Mutating a nanobody against an Actinomycetes YCII-related domain-containing protein

Target sequence, possibly one domain of the full protein: MRYMMMHKLDESVPGNFEPTPEFMKTMGAYFEEVGRAGILVAAEGLCKSSEESARITATKGKKIITDGPFTETKELIAGFGLVEVRSKEEAVEWAKRFVDVFVEHGIDVEVDVRRVSEGPHEG

Starting nanobody: EVQLVESGGRLVRTGGSLRLSCAASGFPYGAVYVGWFRQAPGKEREVVAAILIAIGLTWHADFVKGRFTISRDNAKNTVYLQMNSLKPEDTAVYYCAANDLGGDLSEDDFEYWGQGTQVTVSS

Structure prediction before any mutation:
């Protein structure tokens, strides 16, 4: 089963998008373990919403385009991982270990774990 | 066989720009980090920048911040170093290096190295 893990960082907190070498080391160890487990389908980090971003909304047929930065600084996705695992519980365990990287470095983070829609042949 | 092949080094004038490329292949689980190092004549090799391949998280040494940018194109298995506002003190052999086991950003934690590409910045 595939799960998307989306993490959110507060864009208003100085340093949240400026990794130290120590943070890089800890995050690297996490992704080395993920790689050995063979579960990672895709992952990307995202820039702040102040860096070439836009939001397109449609309400009652009217489209509105808003350039960044966005005001919901605590709710914005800062990156994602798509994993192939056996259960939600396994996905949550990998997400907890991801969160541990931030905790070790004193960074507040939120991670949503969502099951990917597979259509009619979901097992 | 892991292979790293740098290209793009040449002679440029002070204030000029240059883009280095590092083509990577042969990693069973992909590289965890790719970094650029440089060695000037008579100096020890030093880390310039590094990128965590899975999510594009980057780090740059203070002496190049605002001037050099590491990036990657995972579809091409290639890492770049865009070098702007070049100074004579940037003259060095530039090495691409990679790590698939994690660790810190020191030379000792990078197991795989390219042959280097010469960058020369003239007055």
């Amino acid at each position: 089963m595939r799960y998307m893990m989306m993490h959110k960082l507060d864009e208003s907190v100085p340093g949240n998008f400026e990794p130290t070498p120590e943070f890089m080391k800890t995050m690297g160890a996490y992704f080395e373990e993920v790689g050995r487990a063979g579960i990672l389908v895709a992952a990307e980090g995202l820039c702040k919403s102040s860096e070439e971003s836009a939001r397109i909304t449609a309400t009652k047929g009217k489209k509105i385009i808003t350039d960044g930065p966005f005001t919901e600084t605590k709710e914005l996705i800062a990156g994602f991982g798509l994993v192939e695992v056996r259960s939600k519980e396994e996905a949550v365990e990998w997400a907890k270990r991801f969160v541990d990287v931030f905790v070790e470095h004193g960074i507040d983070v939120e991670v949503d774990v969502r099951r990917v829609s597979e259509g009619p042949h979901e097992g | 066989e892991v292979q790293l092949v740098e290209s793009g080094g040449r002679l440029v004038r002070t204030g000029g720009s240059l883009r280095l490329s590092c083509a990577a292949s042969g990693f069973p689980y992909g590289a965890v980090y790719v970094g650029w190092f440089r060695q000037a004549p008579g100096k020890e090799r030093e880390v310039v920048a590094a990128i965590l391949i899975a999510i594009g998280l980057t780090w740059h040494a203070d002496f190049v911040k605002g001037r050099f940018t590491i990036s990657r194109d995972n579809a091409k298995n290639t890492v770049y170093l865009q070098m702007n506002s070049l100074k004579p003190e940037d003259t060095a052999v530039y090495y691409c290096a990679a790590n698939d086991l994690g660790g810190d950003l020191s030379e000792d934690d990078f197991e795989y190295w390219g042959q280097g590409t010469q960058v020369t910045v003239s007055s």

The site was a helical stretch of the target from Pro21 to Arg36, plus a strand at Ala43 to Gly45 and nearby loops. The binder's CDR1 lay along the helix, CDR2 covered target Met24, Met27 and Phe31, and CDR3 sat near target Pro21 and Lys25. Numbering is sequential along each chain, with no antibody scheme. All structures and binding effects here were computed, and only experiments could confirm them.

The first step combined p.Ala50Trp in CDR2 and p.Leu105Trp in CDR3. Ala50 had grazed target Met24, and Leu105 had rested on target Pro21. After these mutations, the binder was predicted to bind about as before, so the start remained the working design. Trp50 reached target Pro21 and Met24, and CDR3 gained contacts with target Glu32, but Trp105 left Pro21. Gains and losses may have cancelled.

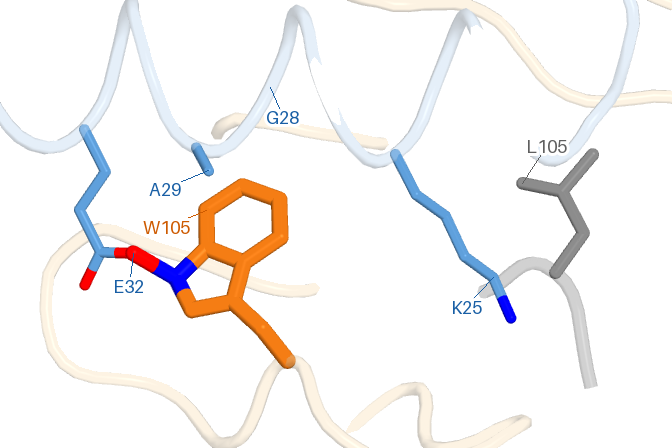
The p.Leu105Trp mutation near target Lys25 and Glu32, with the old binder laid onto the new pose (old side chain gray, new orange, target residues blue). Dashes in these pictures mark polar contacts in a single prediction; the description keeps to bonds found in a majority of the models.

Next came p.Ala54Phe in CDR2 and p.Gly103Gln in CDR3. Ala54 had sat against target Phe31, while Gly103 had brushed target Lys25. With these in place, the target was engaged worse in the model, and both were dropped. Phe54 made only glancing contacts and binder Leu52 lost target Phe31, suggesting that the ring did not fit.

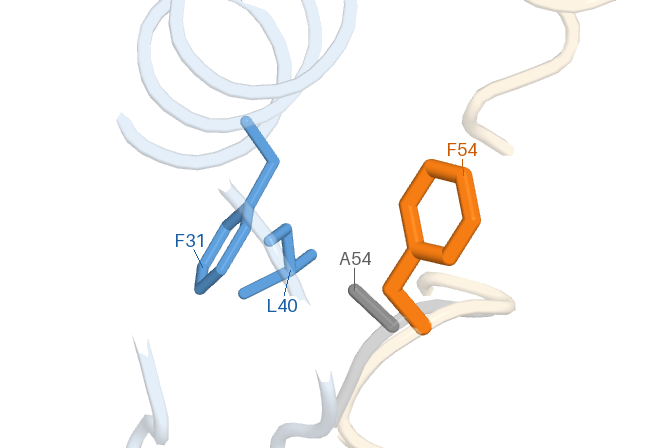
The p.Ala54Phe mutation beside target Phe31 and Leu40.

The mutations p.Tyr29Ser and p.Ile51Val replaced a CDR1 ring lying on target Gly35 and a CDR2 residue skimming target Met24. For this pair, predicted binding was steady, and the working design stayed. Neither new residue held a lasting target contact, so the old contacts probably contributed little.

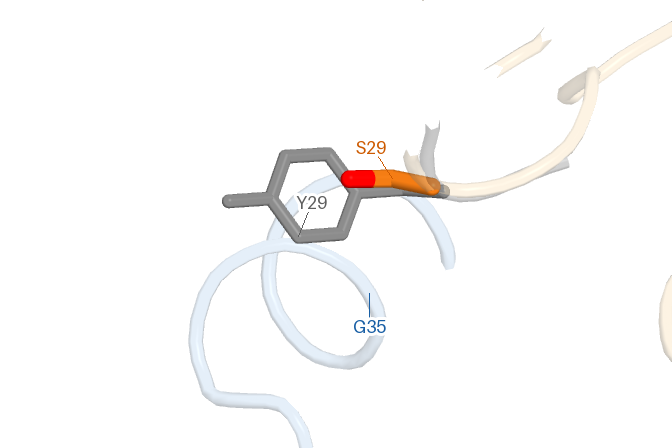
The p.Tyr29Ser mutation beside target Gly35.

Then p.Tyr29Leu, again opposite target Gly35, came with p.Leu57Ile, whose CDR2 leucine had covered target Pro19, Phe23 and Met24. Once both were in the sequence, expected affinity was lower, and neither was kept. Leu29 made no stable contact, and Ile57 lost target Phe23. Since serine had been tolerated at 29, the differently branched isoleucine was the likelier cause.

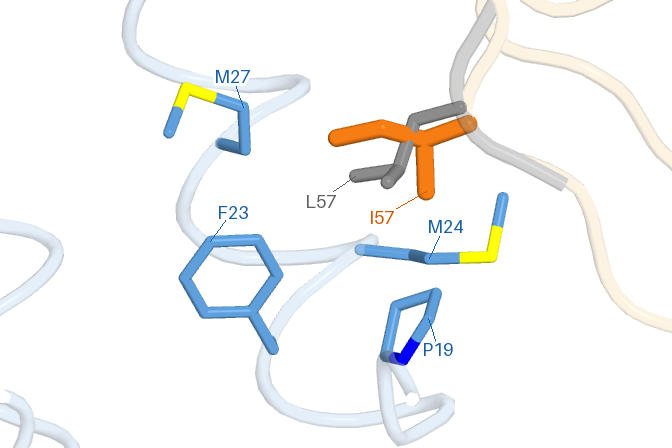
The p.Leu57Ile mutation among target Pro19, Phe23 and Met24.

The following step paired p.Thr58Pro in CDR2 with p.Leu101Thr in CDR3. Thr58 had only just reached target Pro19 and Met24, as Leu101 had target Glu32. After the change, the binder was predicted to bind tighter, and it became the working design. The unchanged contacts did not explain this, though proline might have stiffened the loop.

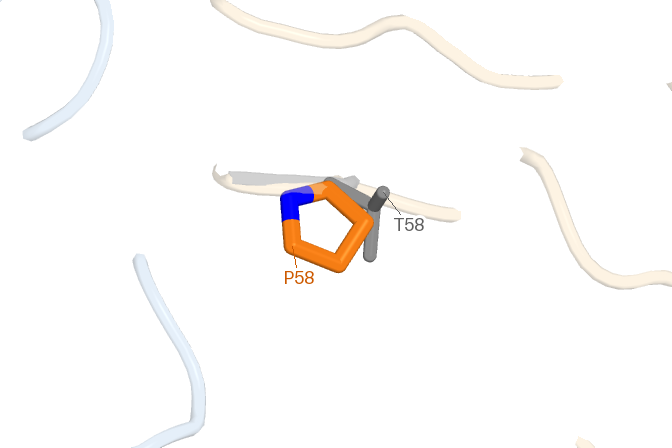
The p.Thr58Pro mutation, with no target residue close enough to draw.

Both p.Ala54Val and p.Ile55Val altered residues touching target Phe31; Ile55 had also met target Glu44 and shared a backbone hydrogen bond with target Gly45. With the valines in place, modelled engagement was worse than the working design's, and they were discarded. Those contacts survived and Val54 added target Leu40, leaving no clear explanation.

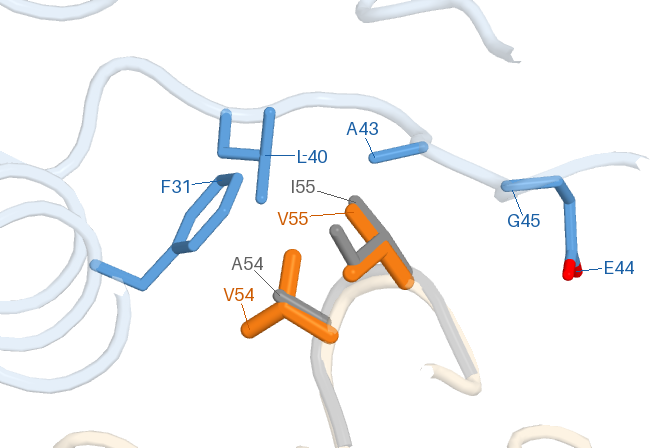
The p.Ala54Val and p.Ile55Val mutations near target Phe31, Leu40 and Gly45.

In CDR3, p.Thr101Phe and p.Gly103Tyr replaced residues that had lightly touched target Glu32 and Lys25, respectively. For these aromatics, computed binding was lower, so neither stayed. Phe101 settled against target Glu32, while Tyr103 gained nothing. The loop may have needed glycine's flexibility at 103.

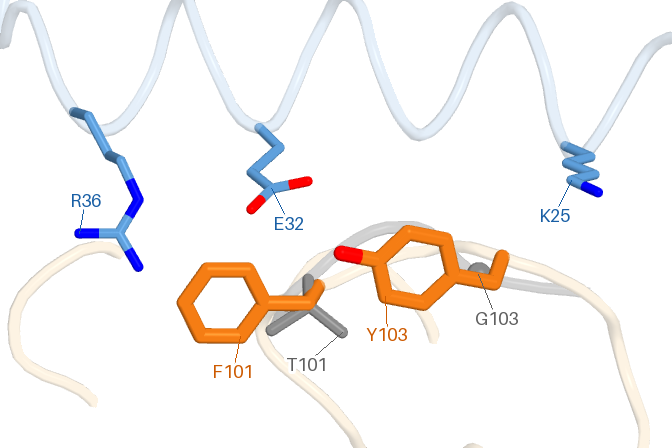
The p.Thr101Phe and p.Gly103Tyr mutations near target Lys25, Glu32 and Arg36.

Next were p.Ile55Pro and p.Gly102Ala. Ile55 had contacted target Phe31, Glu44 and Gly45, and Gly102 had skimmed target Lys25, Gly28 and Ala29. Once these were in, predicted affinity was far higher, and both were carried forward. Pro55 kept target Phe31 and the backbone bond to Gly45. Ala102 nestled against target Gly28 and Ala29, and its backbone hydrogen-bonded to target Glu32. Binder Arg72 also gained a hydrogen bond to the backbone of target Ala43. Proline may have preorganized CDR2 while the new methyl filled space over the helix's small residues, but neither was tested alone.

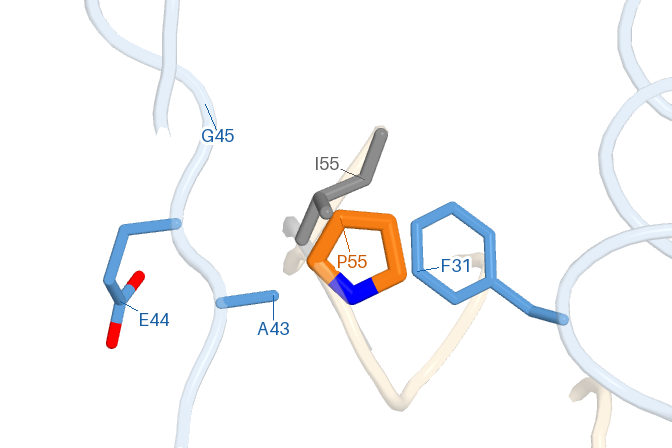
The p.Ile55Pro mutation beside target Phe31, Glu44 and Gly45.

Then came p.Tyr33Phe in CDR1 and p.Asp104Asn in CDR3. Tyr33 had lain on target Met24 and Gly28, hydrogen-bonding to the Met24 backbone, and Asp104 had formed a salt bridge with target Lys25. After both mutations, the binder was expected to bind tighter and became the working design. Phe33 kept the packing without the bond, and Asn104 hydrogen-bonded to target Lys25. Perhaps the old polar interactions had not repaid the cost of shedding water.

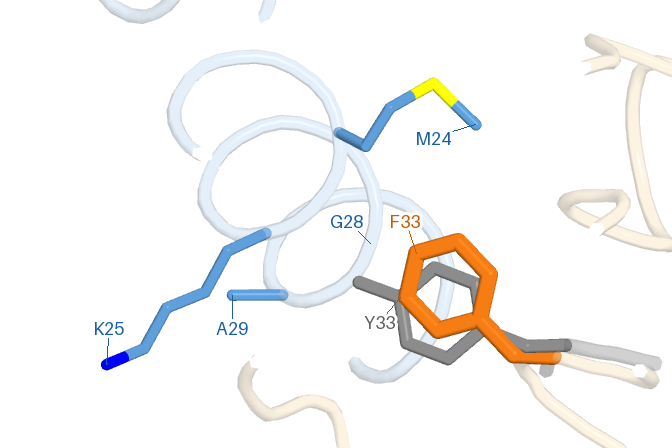
The p.Tyr33Phe mutation beside target Met24 and Gly28.

The pair p.Leu57Phe and p.Gly103Ala changed a leucine now resting only on target Met24 and the glycine near target Lys25. With these in place, predicted engagement was worse, and the working design stood. Phe57 added target Pro19 and Phe23, while Ala103 stayed peripheral. Losing the glycine may have outweighed the extra packing.

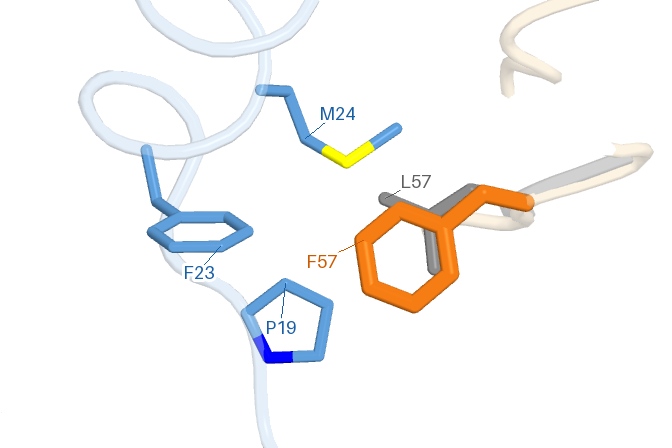
The p.Leu57Phe mutation among target Pro19, Phe23 and Met24.

Another step joined p.Tyr29Phe and p.Leu57Trp. Tyr29 had been grazing target Gly35 and Arg36, with Leu57 on target Met24. For this combination, computed binding was steady, and it was not adopted. Phe29 pressed closer, and Trp57 traded Met24 for target His7, Phe23, Met27 and Phe98. Binder Leu52 and Leu105 each lost a contact, possibly offsetting the gains.

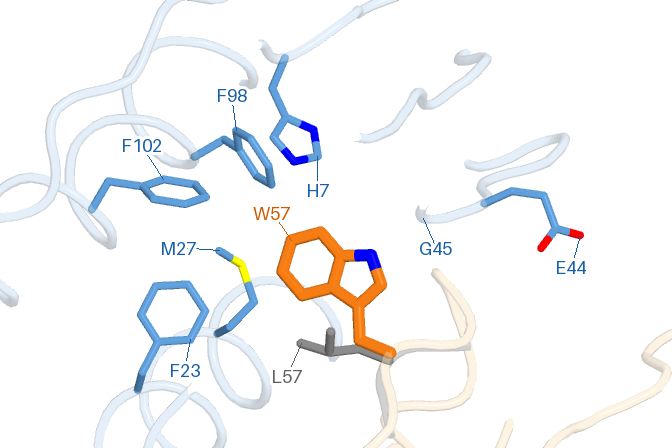
The p.Leu57Trp mutation among target His7, Phe23, Met27 and Phe98.

Then p.Ala54Phe returned, alongside p.Pro58Tyr. Ala54 had leaned on target Phe31, and Pro58 had hardly touched target Pro19 and Met24. Once both were introduced, expected affinity was far lower, and they were rejected. The new residues kept similar contacts, but binder Val32 and Phe33 lost target Gly28, and binder Leu52 lost target Phe31. Bulk at 54 may have displaced them, and removing the proline may also have hurt.

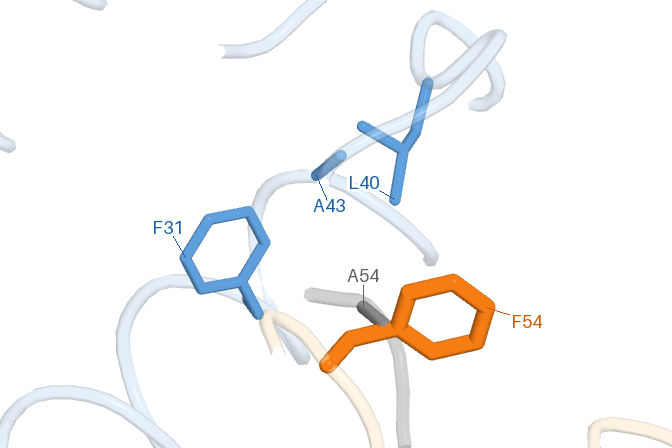
The p.Ala54Phe mutation near target Phe31, Leu40 and Ala43.

The mutations p.Thr101Lys and p.Asn104Tyr replaced a threonine against target Glu32 and an asparagine bonded to target Lys25. After them, the binder was predicted to bind much as before, and the working design was retained. Both interactions persisted, and Tyr104 added packing with target Glu22 and Lys25, suggesting some latitude at these positions.

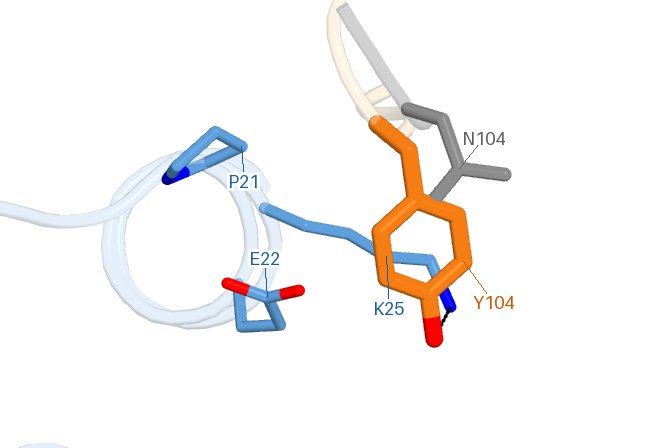
The p.Asn104Tyr mutation near target Glu22 and Lys25.

Next, p.Asn104Arg changed that same partner of target Lys25, and p.Leu105Val shortened a side chain covering target Pro21 and Met24. With both in place, modelled engagement was far worse, and neither was kept. Arg104 found no stable contact, Val105 shifted to target Lys25, and binder Val32 lost its helix packing. Repulsion between arginine and lysine, or valine's shorter reach, could have been responsible.

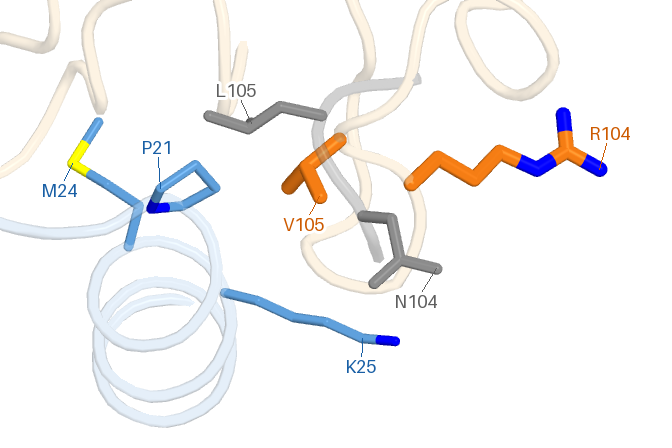
The p.Asn104Arg and p.Leu105Val mutations near target Pro21, Met24 and Lys25.

The pair p.Leu52Ser and p.Asn104Asp replaced a leucine spanning target Met27, Gly28 and Phe31, and the asparagine at target Lys25. For these mutations, predicted binding was far lower, so both were dropped. Ser52 merely brushed target Met24, while Asp104 restored the salt bridge. Aspartate had served in earlier working designs, so the lost hydrophobic packing was probably the larger cost.

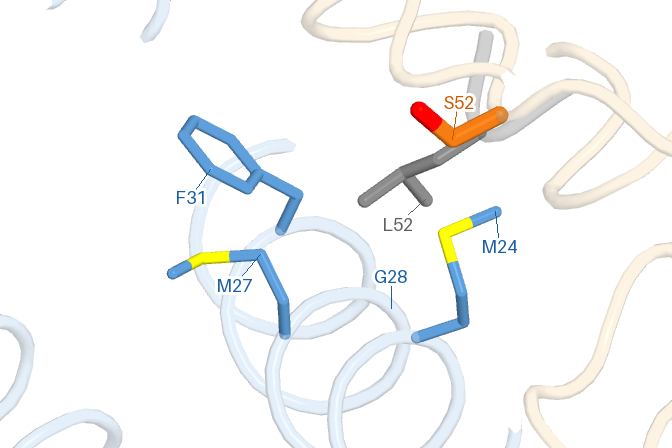
The p.Leu52Ser mutation among target Met24, Met27 and Phe31.

The best design carried p.Tyr33Phe, p.Ile55Pro, p.Thr58Pro, p.Leu101Thr, p.Gly102Ala and p.Asp104Asn. Its interface was confidently modelled, and its predicted binding was far better than the start's.

Final nanobody: EVQLVESGGRLVRTGGSLRLSCAASGFPYGAVFVGWFRQAPGKEREVVAAILIAPGLPWHADFVKGRFTISRDNAKNTVYLQMNSLKPEDTAVYYCAANDTAGNLSEDDFEYWGQGTQVTVSS

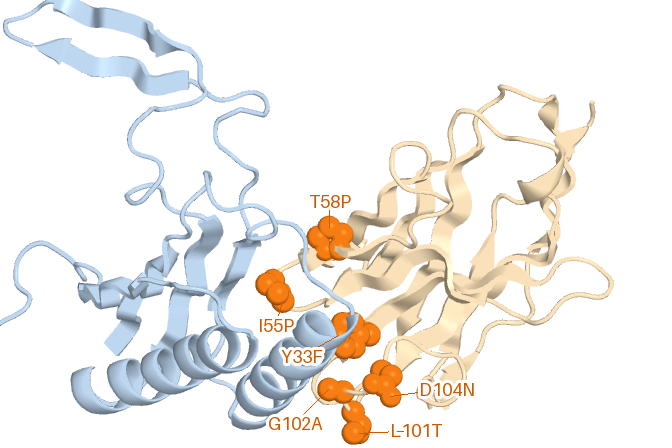
The final complex, with the target pale blue, the binder pale orange and the mutated side chains as orange spheres.

Overall, the predictions favored close hydrophobic cover of the target helix: binder Val32 and Phe33 over target Gly28, binder Leu52, Ala54 and Pro55 around target Phe31, and binder Leu57, Trp59 and Leu105 around target Met24. Binder Arg72 and the backbone of Pro55 held the target strand. The preferred binder also had proline at 58, alanine at 102 and a neutral hydrogen-bonding residue at 104, although each arrived with a second mutation. Binder positions 29 and 101 appeared more permissive. With the same caution about pairs, the predictions argued against a small polar residue at 52, enlarging 54, isoleucine at 57, replacing Gly103, and arginine at 104 alongside a shortened 105.